A protein surface that mixes exposed hydrophobic groups with charges poses a double problem: a binder must cover the former without stranding the latter away from water or a partner. The target here, a DUF4313 domain-containing protein from Myroides, presents such a surface to a helical minibinder of 93 residues. Every structure and binding outcome described here is computed, not measured.

Target sequence: MPMKKKLRTLRVDNSEYLYSIGGTYIADTEESIFIMRIFVDKYSKYALFVHFRVLDDYYVGNPLNHGVLLYNTALEKEIVVNLNRPLFIRLALDYGLEQGWRPTKERLELDGLDLLVQHGYQIDKLLKKTYSK

Starting binder sequence: SAEDRRNHEEALLRAQALHKKMRALIAHPDRFTPGQQAKLILNMGLFLEHVQEVVVDPEVKRVADPARFARLAAAGDLEGMARQFERLVEALQ

Predicted starting complex, target first:
Amino acid sequence: MPMKKKLRTLRVDNSEYLYSIGGTYIADTEESIFIMRIFVDKYSKYALFVHFRVLDDYYVGNPLNHGVLLYNTALEKEIVVNLNRPLFIRLALDYGLEQGWRPTKERLELDGLDLLVQHGYQIDKLLKKTYSK
Amino acid sequence: SAEDRRNHEEALLRAQALHKKMRALIAHPDRFTPGQQAKLILNMGLFLEHVQEVVVDPEVKRVADPARFARLAAAGDLEGMARQFERLVEALQ
């Protein structure tokens, strides 16, 4: 079932960003992609996209959309990660800006799993494993 | 154990997601094809069997009750199925 898109606002200091959340399912590999789209009003063609491609949960679909327990090595504890929470949208925005995203100039696409790893989250259980053991 | 606590927490998160999906089906049946409805019901039943296997709390196991869910599904009782998951979420909390 496709995720419902909803346009929301994120304010950072004197700047205002709009964002929406989307996703898609890849039947061939049984994966799903959680997609954050962030842009400045009137510049939607230069949006920042952050993609989280993960193994689809058999029962519930994309685990990052509903909440999944991931160990965080920096905090030394397990954290429920739900990417719909504003904290993660802000982390994605900051990541885009750090990577040189220019909201009025160019579209940028980034891998959200790299963002999670940078912040200490172990993501191994979100990835498809090989059977070569 | 830490594994038992993880299984319990993960069961709670999944039960909440499935409960929410069933409530969405009840409220907006026009948004679901018959195949999507059938798959949701199947996944809910299989999930209850999974809870029986991995969650150690006896009250949670009692509420999960896959046989009762199967009877509700056979009767087409969507509200009954949603209420069973509501009770499951409460037991997991």

The binder's first two helices face a target loop that includes Asp57, Tyr58, Tyr59 and Val60, and the first also reaches strand residues Val68, Leu69 and Val80 and the helical Lys125. Each trial makes one mutation in the best binder so far, called the incumbent, and is judged against it.

The first trial puts arginine in place of Asn43, a helix 2 residue that only grazes the target's Tyr58 and Tyr59. The calculation favors the mutation, and the variant becomes the incumbent. Arg43 packs against Tyr58 and hydrogen-bonds to its backbone, although the binder's Glu9 loses contact with target Leu69. The longer side chain probably reaches a loop that asparagine cannot engage.

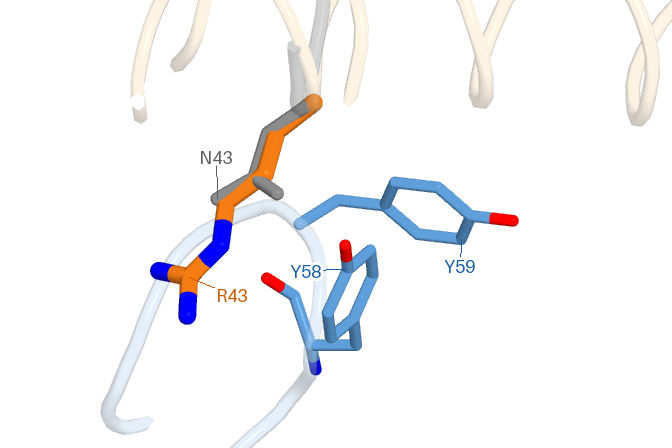
Arginine in place of Asn43 near Tyr58 and Tyr59, with the old side chain gray, the new one orange and target residues blue. Only one of the repeated predictions is pictured each time, with dashes for its possible hydrogen bonds; the discussion ignores those that don't recur across predictions.

Next comes glutamine in place of Leu13, which rests on the target's Val68 and Val80 from helix 1. The variant is far less likely to bind, by the model. No reliable pose emerges, plausibly because a polar amide makes a poor cover for two valines.

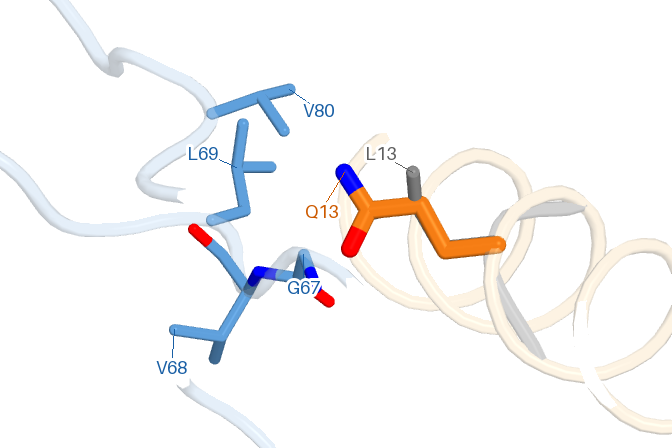
Glutamine in place of Leu13, overlaid on the incumbent's pose, near target Val68, Leu69 and Val80.

The third trial has glutamate in place of Phe47, a helix 2 residue lying against target Tyr59. The predicted effect is strongly negative, and the model cannot place the binder with confidence. A carboxylate presumably cannot replace the broad nonpolar surface that phenylalanine offers the tyrosine.

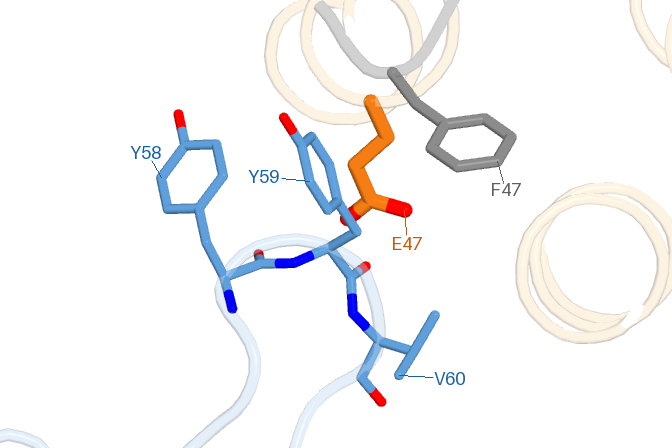
Glutamate in place of Phe47, overlaid on the incumbent's pose, near target Tyr58, Tyr59 and Val60.

Also on helix 2, methionine is tried in place of Leu46, which contacts target Tyr58. The predicted effect is neutral, so leucine stays. Met46 keeps the contact and the binder's Glu9 returns to Leu69; the two similarly sized hydrophobic residues appear interchangeable here.

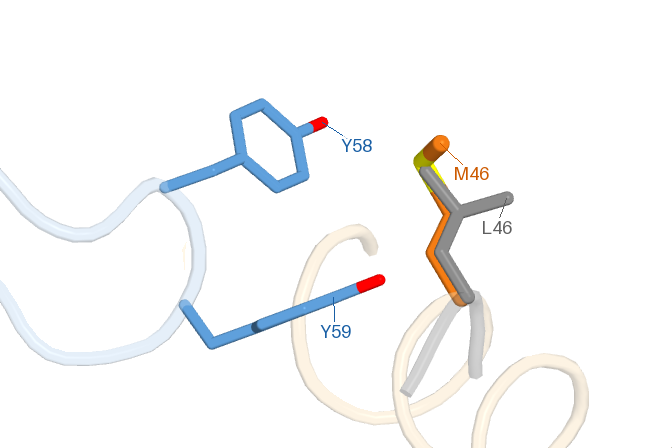
Methionine in place of Leu46, beside target Tyr58 and Tyr59.

Alanine in place of Leu46 shortens that same neighbor of Tyr58 to a methyl group. This variant is more likely to bind, by the model, and takes over as incumbent. Ala46 hardly reaches either tyrosine, but the binder's Arg14 now packs on Tyr59 and Glu9 regains Leu69. Removing bulk may let the helices settle more closely against the target.

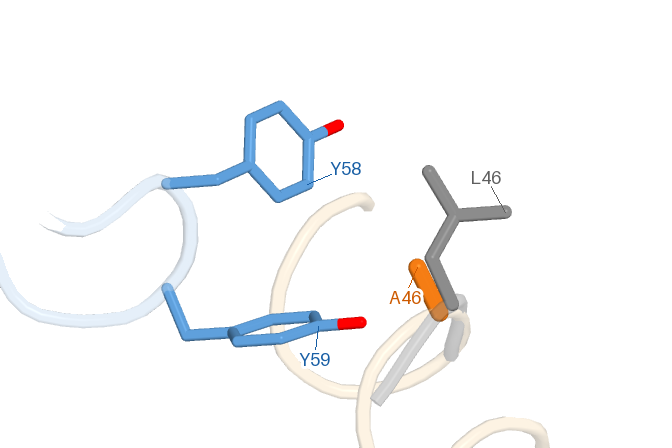
Alanine in place of Leu46, beside target Tyr58 and Tyr59.

On helix 1, glutamine goes in place of Lys21, which hydrogen-bonds to the backbone of target Val60. The calculation has no real preference, and lysine is retained. Gln21 preserves the bond and touches the target's Met1, while the binder's Arg43 adds contact with Tyr59. A neutral hydrogen-bond donor seems to serve as well as a charged one.

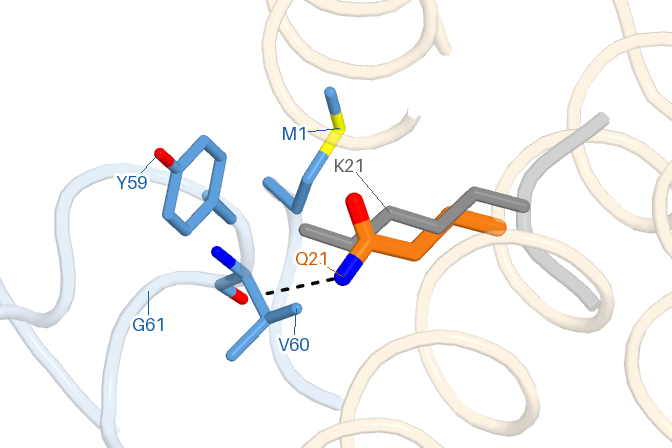
Glutamine in place of Lys21, with target Met1, Tyr59, Val60 and Gly61.

The seventh trial puts asparagine in place of Glu9, the helix 1 residue against target Leu69. The calculation disfavors it. Asn9 still touches Leu69, as does the binder's Leu13 now, while Arg14 trades its packing on Tyr59 for packing on Asp57. A shorter polar side chain may offer the leucine too little hydrocarbon.

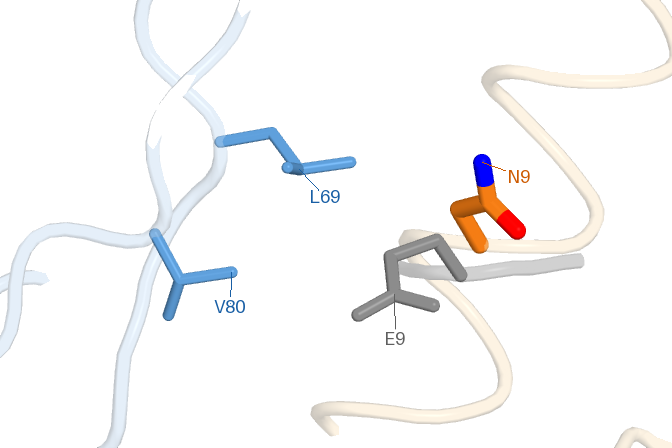
Asparagine in place of Glu9, near target Leu69 and Val80.

Tyrosine in place of Arg43 alters the residue that packs on target Tyr58 and bonds to its backbone. By the model, binding becomes much less likely. There is no dependable pose to inspect, but a rigid ring probably cannot follow arginine's flexible path to the loop.

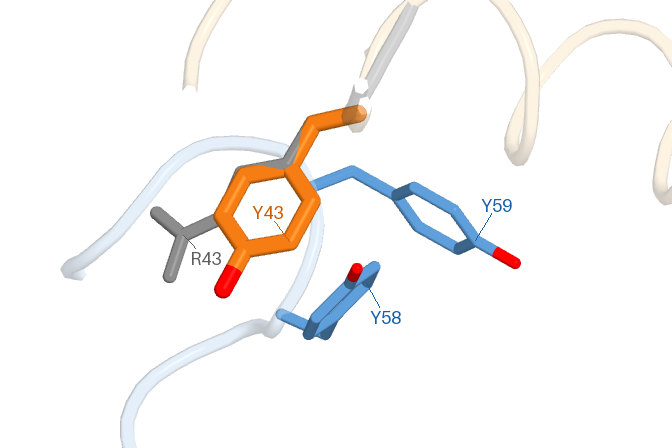
Tyrosine in place of Arg43, overlaid on the incumbent's pose, near target Tyr58 and Tyr59.

Next is methionine in place of Leu42, a helix 2 residue that just brushes target Tyr58. The prediction is essentially unchanged, and the incumbent stands. Met42 is equally marginal, and Arg14 loses its Tyr59 contact at no evident cost. Position 42 seems too peripheral for this conservative exchange to matter.

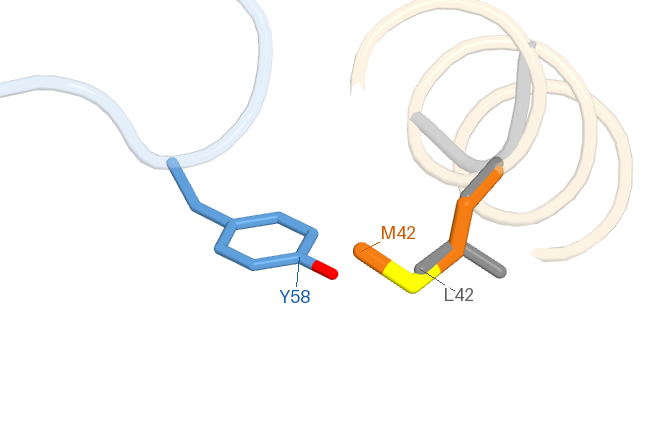
Methionine in place of Leu42, near target Tyr58.

Leucine in place of Glu10 changes the helix 1 residue that forms a salt bridge with target Lys125. The calculation strongly disfavors this mutation. Leu10 finds no lasting contact, the binder shifts, and Glu9 leaves Leu69. The charge pair likely helps hold the helix in register.

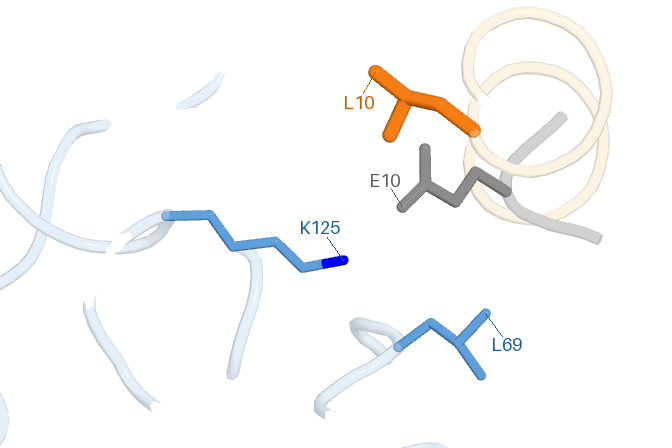
Leucine in place of Glu10, with target Leu69 and Lys125.

The eleventh trial places a positive charge against target Tyr59, with arginine in place of Phe47. The variant is far less likely to bind, by the model, and yields no trustworthy pose. Arginine can stack on aromatic rings, but the cost of either charge here suggests that this position needs a nonpolar surface.

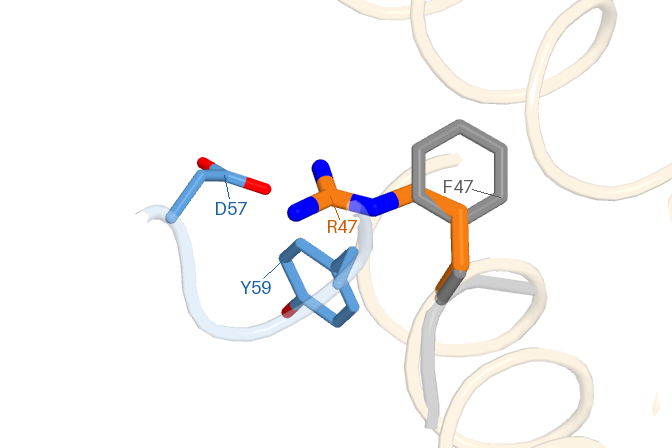
Arginine in place of Phe47, overlaid on the incumbent's pose, near target Asp57 and Tyr59.

Asparagine in place of Arg43 returns the partner of target Tyr58 to its original identity, now with alanine at 46. The predicted effect is large and negative. Asn43 again only skims the tyrosines, the backbone hydrogen bond is gone, and Arg14 comes off Tyr59. Arginine's reach apparently still matters in the presence of Ala46.

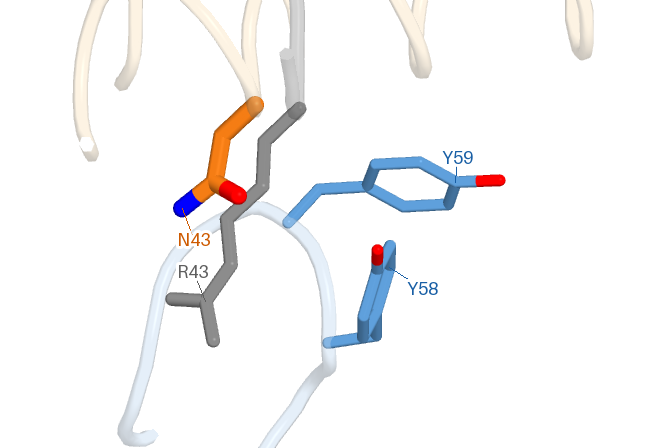
Asparagine in place of Arg43, near target Tyr58 and Tyr59.

Near the start of helix 1, histidine is tried in place of Arg5, which has no stable contact with the target. The calculation rates the two about equally, and arginine remains. His5 makes no stable contact either, which probably explains the indifference.

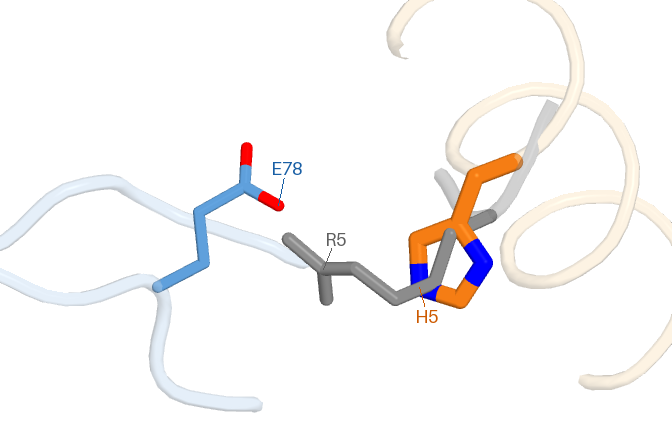
Histidine in place of Arg5, with target Glu78.

Aspartate in place of Leu18 changes a helix 1 residue that sits against target Tyr59 and Val60. This mutation is heavily disfavored by the calculation, and no convincing complex forms. Burying a carboxylate against these side chains is probably costly, and aspartate is also a poor helix former.

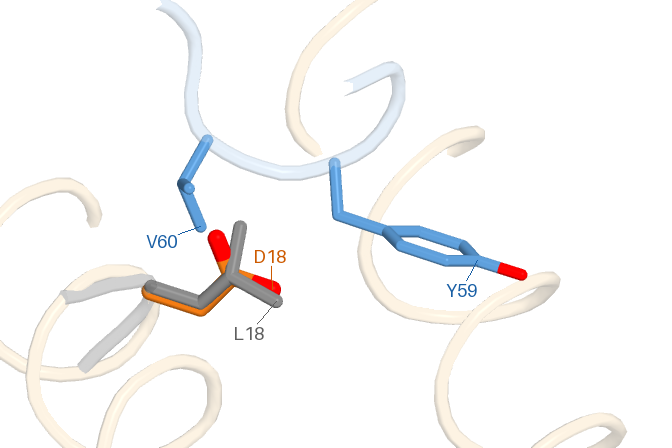
Aspartate in place of Leu18, overlaid on the incumbent's pose, near target Tyr59 and Val60.

The fifteenth trial has glutamate in place of Lys21, the residue bonded to the backbone of target Val60. The predicted effect is negative. Glu21 touches the target's Met1, as glutamine does, but lacks the hydrogen bond. The likely distinction is that lysine and glutamine can donate to a backbone carbonyl, whereas a carboxylate cannot.

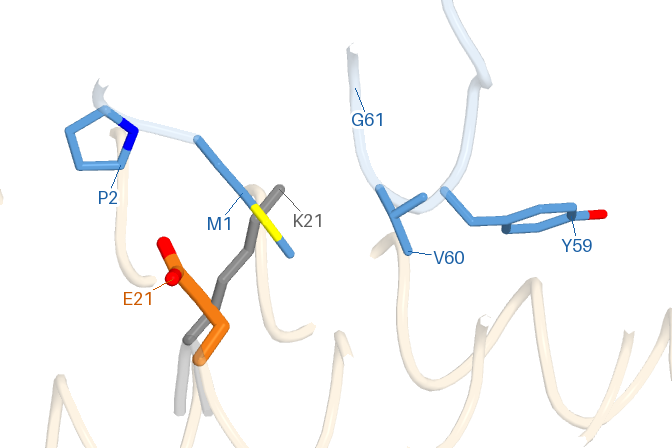
Glutamate in place of Lys21, with target Met1, Pro2, Tyr59, Val60 and Gly61.

Isoleucine in place of Glu9 sets a branched hydrocarbon where the acid meets target Leu69. The variant is favored by the calculation and becomes the incumbent. Ile9 packs on the same leucine, so the gain probably lies in the quality of the contact: two nonpolar side chains meet, with no charge to keep hydrated.

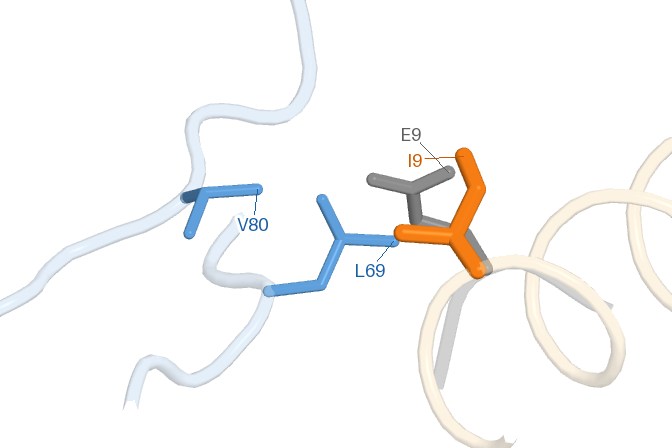
Isoleucine in place of Glu9, near target Leu69 and Val80.

One residue along, phenylalanine goes in place of Glu10, the salt-bridge partner of target Lys125. Binding is much less likely, by the model. Like leucine, Phe10 establishes no persistent contact, suggesting that hydrophobic bulk cannot substitute for the charge pair.

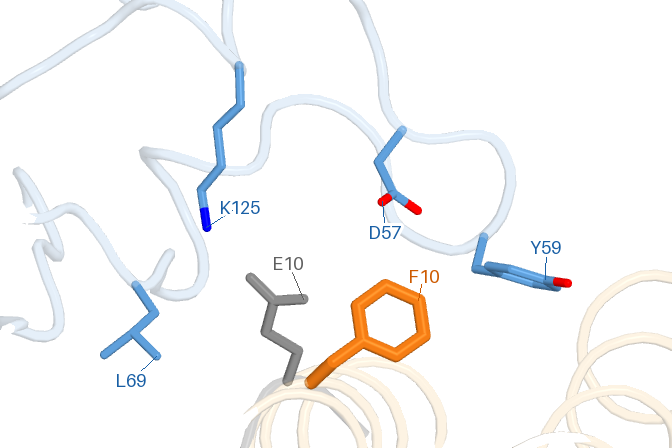
Phenylalanine in place of Glu10, with target Asp57, Tyr59, Leu69 and Lys125.

Glutamine in place of Arg43 again varies the side chain that engages the ring and backbone of target Tyr58. The calculation disfavors it, and arginine stays. Gln43 keeps both interactions, and the binder's Arg5 gains a salt bridge with target Glu78, so the contacts do not explain the decline. Arginine's charge or larger surface may contribute.

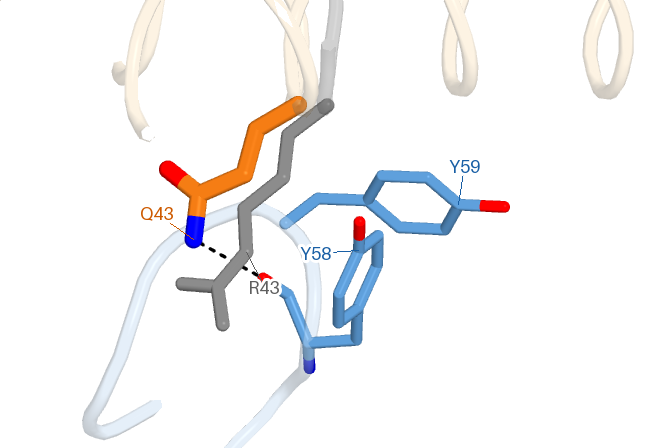
Glutamine in place of Arg43, near target Tyr58 and Tyr59.

The best design overall carries Ile9, Arg43 and Ala46. It is far more likely to bind than the starting design, by the model, and its interface is predicted with confidence.

Final binder sequence: SAEDRRNHIEALLRAQALHKKMRALIAHPDRFTPGQQAKLILRMGAFLEHVQEVVVDPEVKRVADPARFARLAAAGDLEGMARQFERLVEALQ

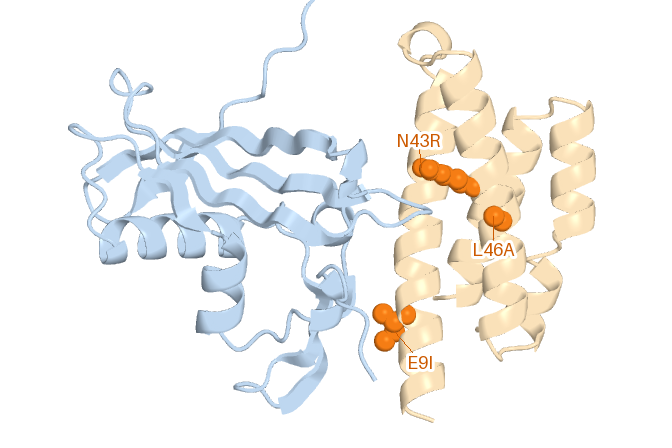
The final complex, with the target pale blue, the binder pale orange and side chains that differ from the start as orange spheres.

The predictions favor a binder that covers two hydrophobic patches. On the target's strands, Leu69 is best met by a nonpolar residue at binder position 9, and Val80 by leucine at 13. On the loop, Tyr59 and Val60 call for nonpolar partners such as Leu18 and Phe47. Among polar contacts, the calculations favor an acid at 10 for Lys125, a hydrogen-bond donor at 21 for the Val60 backbone, and arginine at 43 for Tyr58, with a small residue nearby at 46.

The modelled interface also includes the binder's Arg6 and Arg14 paired with target Glu78 and Asp57, Ala17 against Val60 and His66, and His50 against Tyr59, though no trial mutates these. Positions 5 and 42 tolerate the exchanges tried. The predictions argue against polar side chains in place of Leu13, charges at 18 or 47, asparagine at 9, an acid at 21, hydrophobic replacements for Glu10, and shorter or aromatic substitutes for Arg43.